User: The target is cyclin from Giardia intestinalis: MPLARNQRPDPPDERPIYIFYVPEEEFQESIVMYLKELSHARYMPTGIHALLSELDLSSDAHLDVFIYTCSILKRISRKNPSLLNIETILDYFAACFIISYSMLSDLTPPLHEWADALGKPYSERRLLQLQRKALLLLRWEIFISRRQYDWMCREIQRTHAELGYKPPTRSKQFDYRDYRRGFR

The starting minibinder is: MLSREDKEFLRLFEEQIERQVDAFERGGDFDDDFFFFLYRRFRNRDFFDVDEVREFFHGGFFFDRKNREEKIKFLDFILRLFFKLLKKFFR

Here is the predicted structure of the unmutated complex.
């Protein structure tokens, strides 16, 4: 006997994506945990939190860029399983962040502005070399579909939950909706 | 949906970037001739911000094609144009 319309369970993937409404430190730790998984690392390199904080400032807290970056890095990892590791993950995160920001923002800042913001070890020349390595590994396939983007949002929510954090309340999610949603 | 001409332009622009990456890695001269070929061929198709191209070349004319800093600036410029094209075509 088919269920009545009001008795059917909701589809499993209709719950709201909340990761844009968590505290900044929880978001950053959720990203770090995902990067550990991608790089098959037990520990992240010294400087990971400094890099994430500087990229957050340079992007004016565009959290969608962080999600896009993880999606691009996942694509690199699938094409080159051993490339991302403890020695390379920071460099490829920085390069892919710049690519992702250029795809999502109305602005396309020149590399000297990124180099100024990030400081050593990231000179303009170093960032250019890293960016082109990433593009070649991606075979220039840098568009992330909405489905792929949403999938990554849910992956970061998974790492958020595994760290023991709780989802934000519904009231707080609504308060931040227009401020922190993707694509400004 | 991309037209055949849009797809061909993107393929040629990717080739332009690969040529400049190869020249940069080998230490050869940067080569803006292929860029200007694409620019002249496609300028009537609104693929380029004409003012941005003019500003880059008028504000920083390149006399020394072996200069490594100028190669970096040119390749950065080309990549930024590529990102703008992708945003235009897939937005």
């Amino acid at each position: 006997m088919p269920l009545a319309r009001n008795q059917r369970p909701d589809p499993p993937d209709e719950r709201p994506i909340y990761i844009f409404y968590v505290p900044e430190e929880e978001f950053q730790e959720s990203i770090v945990m995902y990067l550990k998984e991608l790089s098959h690392a037990r520990y992240m390199p010294t400087g990971i939190h400094a890099l994430l904080s500087e990229l957050d400032l340079s992007s004016d807290a565009h959290l969608d860029v962080f999600i896009y970056t993880c999606s691009i890095l996942k694509r690199i990892s699938r094409k080159n399983p051993s490339l991302l590791n403890i020695e390379t993950i920071l460099d490829y995160f920085a390069a892919c962040f710049i690519i992702s920001y250029s795809m999502l923002s109305d602005l396309t800042p020149p590399l000297h502005e990124w180099a100024d913001a990030l400081g050593k070890p990231y000179s303009e020349r170093r960032l250019l070399q890293l960016q082109r390595k990433a593009l070649l590994l991606l075979r220039w396939e840098i568009f992330i579909s909405r489905r792929q983007y949403d999938w990554m949002c849910r992956e970061i929510q998974r790492t958020h939950a595994e760290l023991g954090y709780k989802p934000p309340t519904r009231s707080k999610q609504f308060d931040y909706r227009d401020y922190r949603r993707g694509f400004r | 949906m991309l037209s055949r001409e849009d797809k061909e332009f993107l393929r040629l622009f990717e080739e332009q970037i690969e040529r400049q990456v190869d020249a940069f890695e080998r230490g050869g001269d940067f080569d803006d001739d292929f860029f200007f070929f694409l620019y002249r061929r496609f300028r009537n198709r609104d693929f380029f911000d004409v003012d941005e191209v003019r500003e880059f070349f008028h504000g920083g004319f390149f006399f020394d094609r072996k200069n490594r800093e100028e190669k970096i600036k040119f390749l950065d410029f080309i990549l930024r144009l590529f990102f703008k094209l992708l945003k235009k075509f897939f937005r």

Model: All structures and effects on binding here come from computer predictions, with no lab measurement behind them.

User: Is binding lost with Glu14Val/Leu86Trp in the binder?

Model: No, it's predicted to be preserved. Val14, in helix 1, rests against target Trp140 as the glutamate does. Trp86, in helix 4, keeps leucine's contacts with target Met103 and Ile142 and also reaches Phe143. The extra contact brings no net gain, so the starting design remains the incumbent, the best so far and the basis for the next variant.

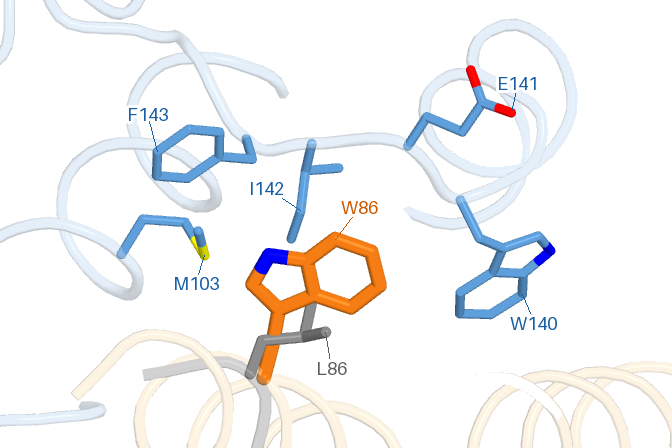
Leu86Trp near target Met103, Ile142 and Phe143, with the old side chain gray, the new one orange and target residues blue. These views use one predicted model apiece and draw its polar contacts as dashes; the text follows the consensus of the predictions, so the two can differ.

User: Any binding benefit from Arg80His/Phe83Met?

Model: None. It's a predicted liability, and the incumbent stays. In helix 4, Arg80 lies against target Thr108 and Pro110, and Phe83 against Ile99, Ser102 and Ile142. The variant cannot be placed reliably on the target. That largely greasy patch may need the aromatic ring, though shortening residue 80 could also be responsible.

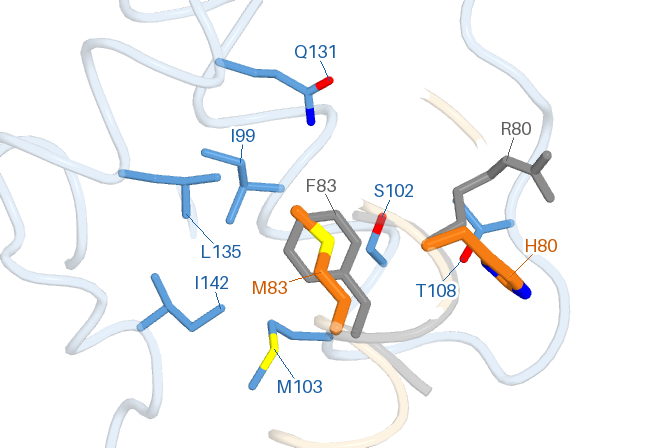
Arg80His/Phe83Met with target Ile99, Ser102, Thr108 and Ile142.

User: Would you keep the Glu18Ser/Val21Ile variant or drop it?

Model: Keep it as the new incumbent; predicted binding improves. In helix 1, Glu18 leans on target Trp140, whereas the smaller serine only grazes Arg132, Leu136 and Trp140. Ile21 maintains valine's contact with target Arg132. Removing a charge beside hydrophobic residues might help, as might isoleucine's extra carbon.

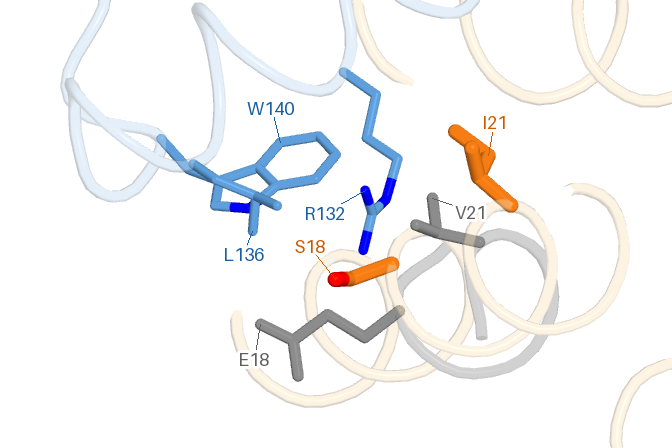
Glu18Ser/Val21Ile with target Arg132, Leu136 and Trp140.

User: Arg68Gln/Asp76Met: keep or toss, binding-wise?

Model: Toss; modelled binding worsens. Gln68, in helix 4, removes a positive charge near target Arg125. But Asp76 hydrogen-bonds to the backbone of target Leu111, which methionine's side chain cannot reproduce. The binder shifts, Met76 meets target Ile99 and Ile142, and binder Glu25 loses its salt bridge to target Arg132. Asp76 may help hold the binder in position.

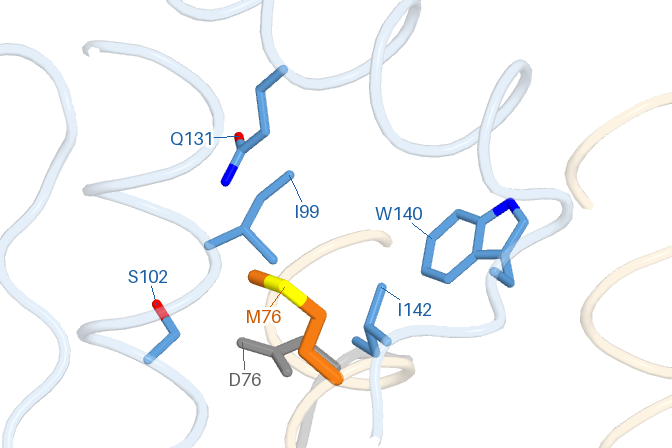
Asp76Met near target Ile99 and Ile142, with the old binder laid onto the new pose.

User: Is binding lost with Ile17Val/Glu25Gly/Phe36Leu/Lys73Ser?

Model: Yes, predicted binding declines sharply, so the incumbent stands. No dependable binding arrangement emerges. The substitutions trim Ile17, which touches target Trp140, and remove the salt bridges from Glu25 to target Arg132 and from Lys73 to target Glu124. Phe36, in helix 2, has no consistent target contact but might support the fold. The blame can't be apportioned.

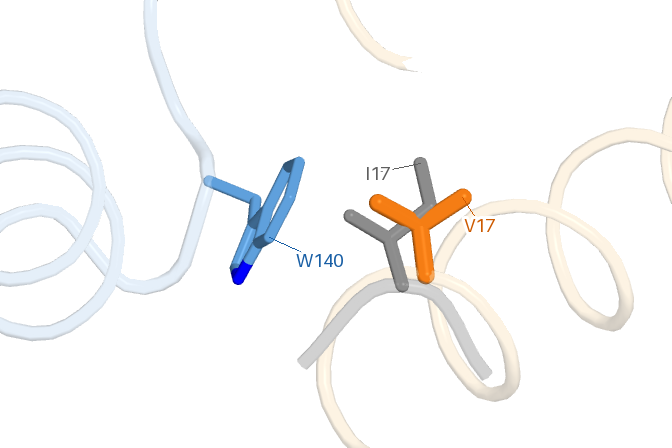
Ile17Val beside target Trp140.

User: Any binding benefit from Leu12Phe/Ile72Leu?

Model: Yes, a predicted benefit, making this the incumbent. Residue 12, in helix 1, stays off the interface. Leu72, in helix 4, keeps isoleucine's contacts with target Glu124 and Arg125 and adds Leu128. Binder Ile21 also reaches that leucine, and binder Ser18 now hydrogen-bonds to target Arg132, although Glu25 loses its salt bridge there. Better hydrophobic packing is a plausible cause.

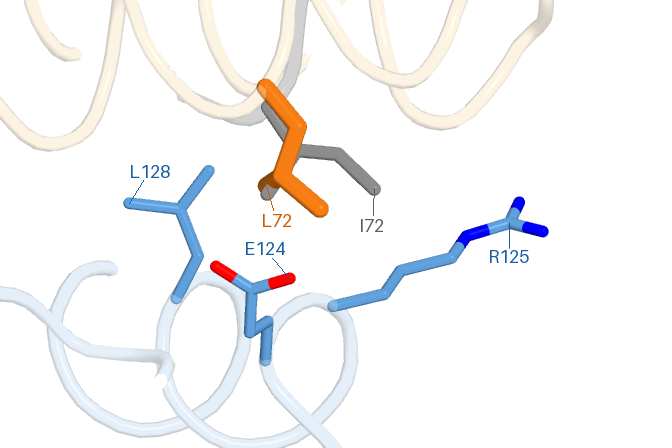
Ile72Leu with target Glu124, Arg125 and Leu128.

User: Would you keep the Leu79Lys/Phe82Trp variant or drop it?

Model: Drop it; predicted binding suffers badly, and the binder finds no convincing placement. In the incumbent's helix 4, Leu79 nestles against target Gln131, Leu135 and Trp140, and Phe82 also touches Trp140. Lysine would bring a charge into this mostly nonpolar site, while the larger tryptophan could crowd it.

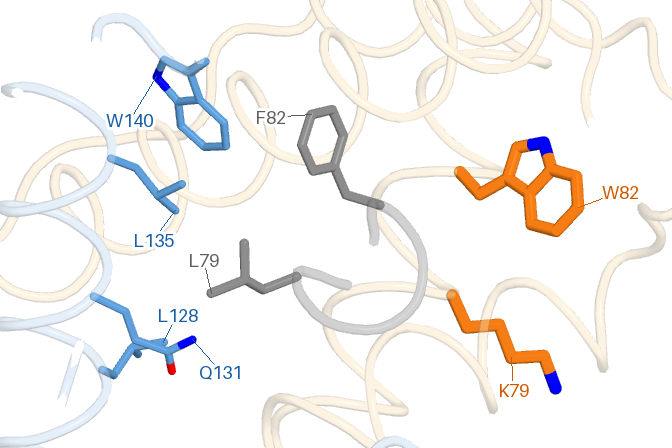
Leu79Lys/Phe82Trp near target Gln131, Leu135 and Trp140, with the variant laid onto the earlier design's pose.

User: Phe82Tyr: keep or toss, binding-wise?

Model: Keep; computed binding improves, and it becomes the incumbent. Tyrosine preserves the ring contact with target Trp140, and binder Leu86 gains contact with target Phe143. The gain belongs to this substitution alone, though no hydrogen bond from the new hydroxyl to the target appears to explain it.

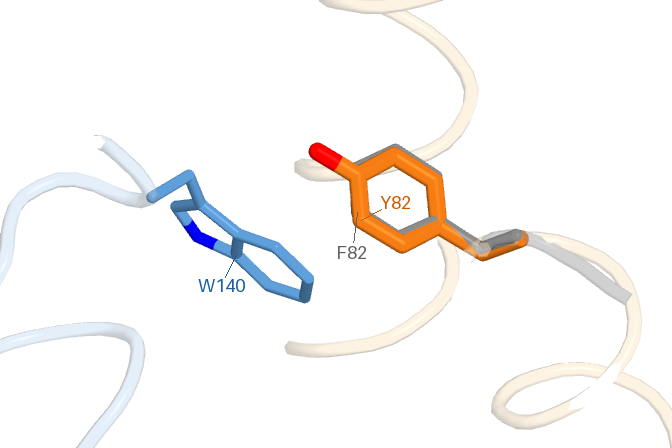
Phe82Tyr beside target Trp140.

User: Is binding lost with Leu2Phe/Leu85Val?

Model: No, it's expected to hold about level, and the incumbent stays. Residue 2 sits in a loop and residue 85 in helix 4. Neither engages the target consistently before or after, which probably explains why these hydrophobic swaps are tolerated.

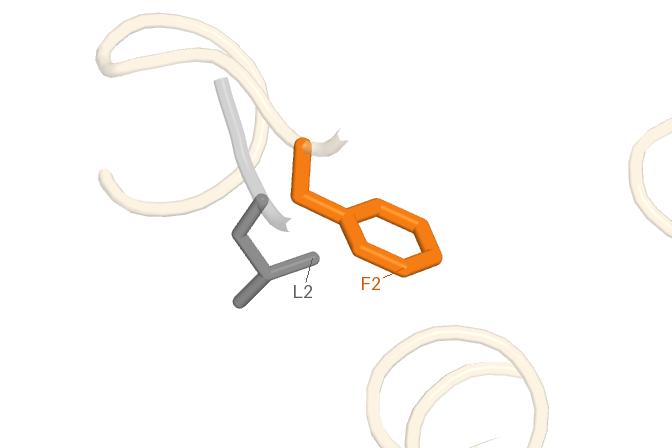
Leu2Phe, with no target residue close enough to draw.

User: Any binding benefit from Gly60Ala?

Model: No benefit and no harm is predicted, so it isn't adopted. Alanine generally suits a helix better than glycine, but this helix 3 position makes no lasting target contact either way. Binder Glu25 picks up contact with target Arg125, to little apparent effect.

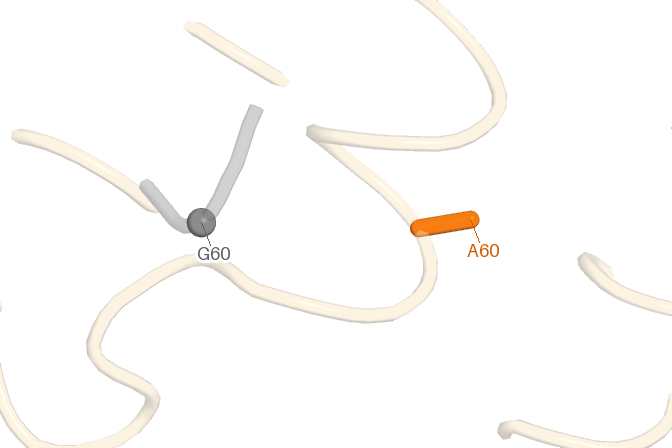
Gly60Ala, with the old binder laid onto the new pose and no target residue close enough to draw.

User: Would you keep the Leu79Ala variant or drop it?

Model: Drop it; modelled binding suffers. Leucine spans target Gln131, Leu135 and Trp140, while alanine merely brushes Gln131. Binder Phe83 gains contact with that glutamine without making up the loss. This lone substitution suggests that the site needs filling with a sizeable hydrophobic side chain.

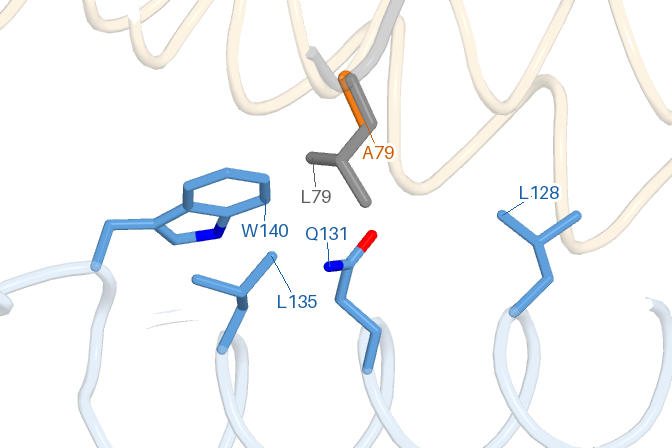
Leu79Ala with target Gln131, Leu135 and Trp140.

User: Glu25Gly/Gly60Ala/Lys66Leu/Arg68Glu: keep or toss, binding-wise?

Model: Keep; predicted binding improves, and the whole set enters the incumbent. Glu68 turns a like-charge encounter with target Arg125 into a salt bridge. Gly25 gives up glutamate's own bridge to that arginine and its hydrogen bond to target Gln129, while binder Ile21 gains a backbone hydrogen bond with Gln129. Ala60, neutral by itself, and loop residue 66 remain off the interface. The charge reversal is a likely contributor, but isn't tested alone.

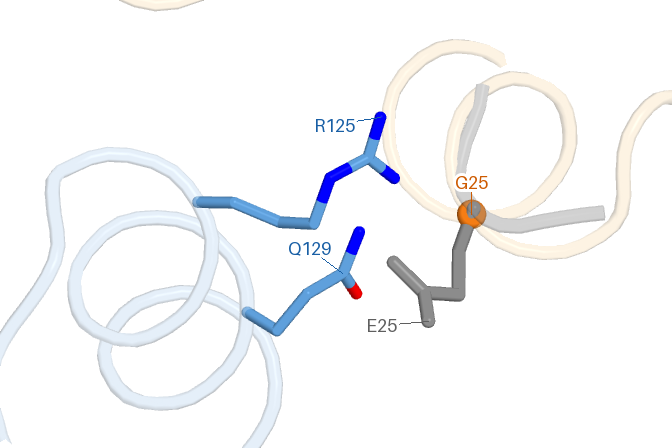
Glu25Gly near target Arg125 and Gln129.

User: Is binding lost with Ser3Thr/Gln20Gly?

Model: Yes, computed binding declines, leaving the incumbent in place. The contacts don't explain it, since neither loop residue 3 nor helix 1 residue 20 holds onto the target before or after. Glycine might loosen the helix beside binder Ile21.

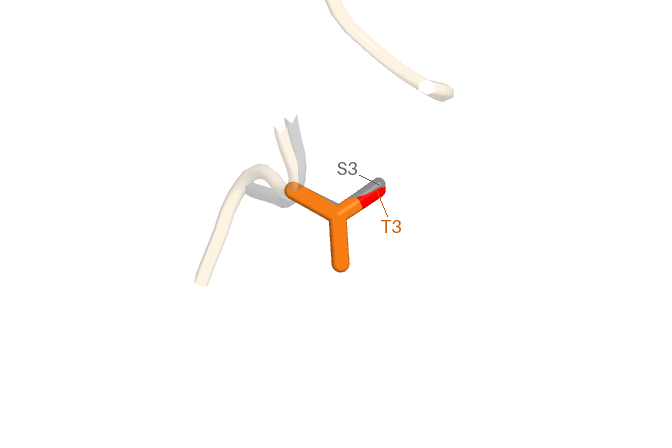
Ser3Thr, with no target residue close enough to draw.

User: Any binding benefit from Phe24Trp/Leu72Phe?

Model: None. It's a predicted liability and isn't carried forward. Trp24, in helix 1, extends from target Arg125 to Leu128 and Gln129, and Phe72 adds target Leu111 to leucine's contacts. Yet binder Ile21 loses its backbone hydrogen bond with target Gln129. The larger rings may crowd this region despite touching more of it.

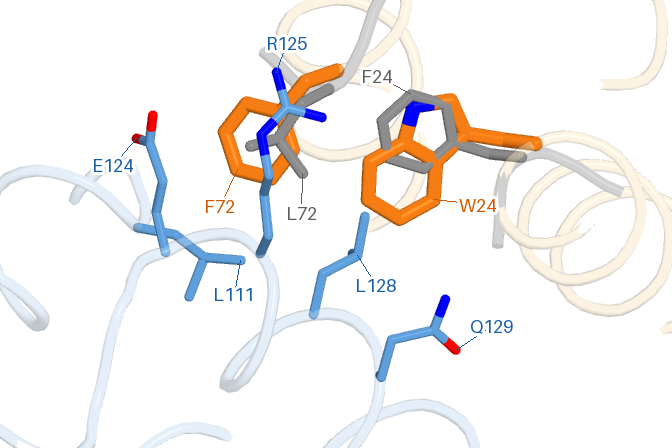
Phe24Trp/Leu72Phe with target Leu111, Arg125, Leu128 and Gln129.

User: Would you keep the Leu79Ile/Lys84Arg variant or drop it?

Model: Drop it; expected binding suffers. Ile79 still meets target Gln131 and Leu135 but misses Trp140, and binder Asp76 now lies near the like-charged target Glu124. Residue 84, in helix 4, only skims target Thr108 as either lysine or arginine. Together with the alanine result, this suggests that leucine's reach matters as well as its hydrophobicity.

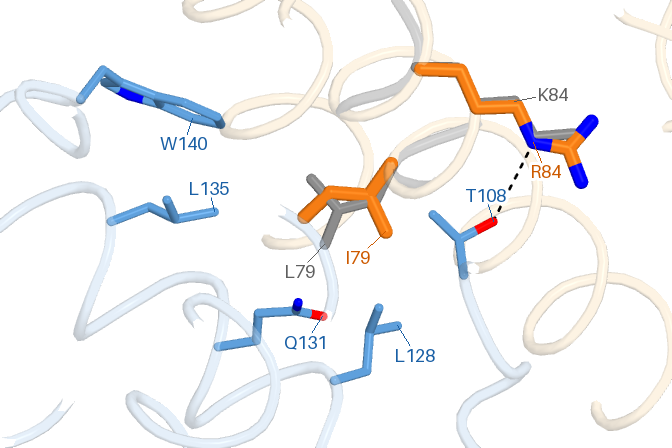
Leu79Ile/Lys84Arg with target Thr108, Gln131, Leu135 and Trp140.

User: Ile17Trp/Ser18Met/Phe24Glu/Tyr82Gly: keep or toss, binding-wise?

Model: Toss; predicted binding worsens greatly. The binder shifts, and the substituted helix 1 residues disengage: Trp17 from target Trp140, Met18 from Arg132, where serine forms hydrogen bonds, and Glu24 from Arg125. Gly82 has no ring to lay against target Trp140 and scarcely reaches it. Too much changes to single out a cause.

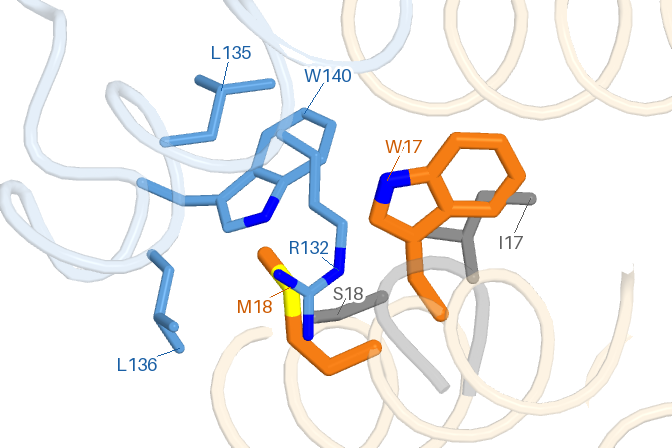
Ile17Trp/Ser18Met with target Arg132, Leu135, Leu136 and Trp140.

User: Which design is best overall?

Model: The incumbent, carrying Leu12Phe/Glu18Ser/Val21Ile/Glu25Gly/Gly60Ala/Lys66Leu/Arg68Glu/Ile72Leu/Phe82Tyr. It has a confidently modelled interface and is predicted to bind far better than the starting design.

Its sequence is: MLSREDKEFLRFFEEQISRQIDAFGRGGDFDDDFFFFLYRRFRNRDFFDVDEVREFFHGAFFFDRLNEEEKLKFLDFILRLYFKLLKKFFR

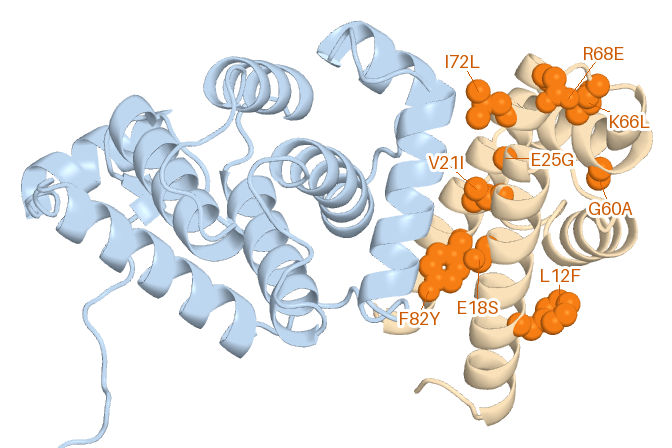
The final complex, with the target pale blue, the binder pale orange and side chains that differ from the start as orange spheres.

User: What does this target want from a binder?

Model: The predictions favor well-fitted hydrophobic side chains on helices 1 and 4. Around target Trp140, that means binder Ile17, Leu79 and Tyr82, with the last two supported by single substitutions. Binder Ile21 and Leu72 cover target Leu128, while Phe83 and Leu86 cover the patch around target Ile142.

The favored polar pairings put binder Ser18 and Asp22 against target Arg132, acidic Glu68 against target Arg125, and basic Lys73 against target Glu124. Binder Asp76 and Lys87 hydrogen-bond to the target's backbone.

The models argue against shrinking Leu79. With less certainty, because the substitutions come in groups, they also disfavor charge or beta-branching at 79, bulkier rings at 24 and 72 together, glycine at 20, and giving up Asp76 or the rings at 82 and 83.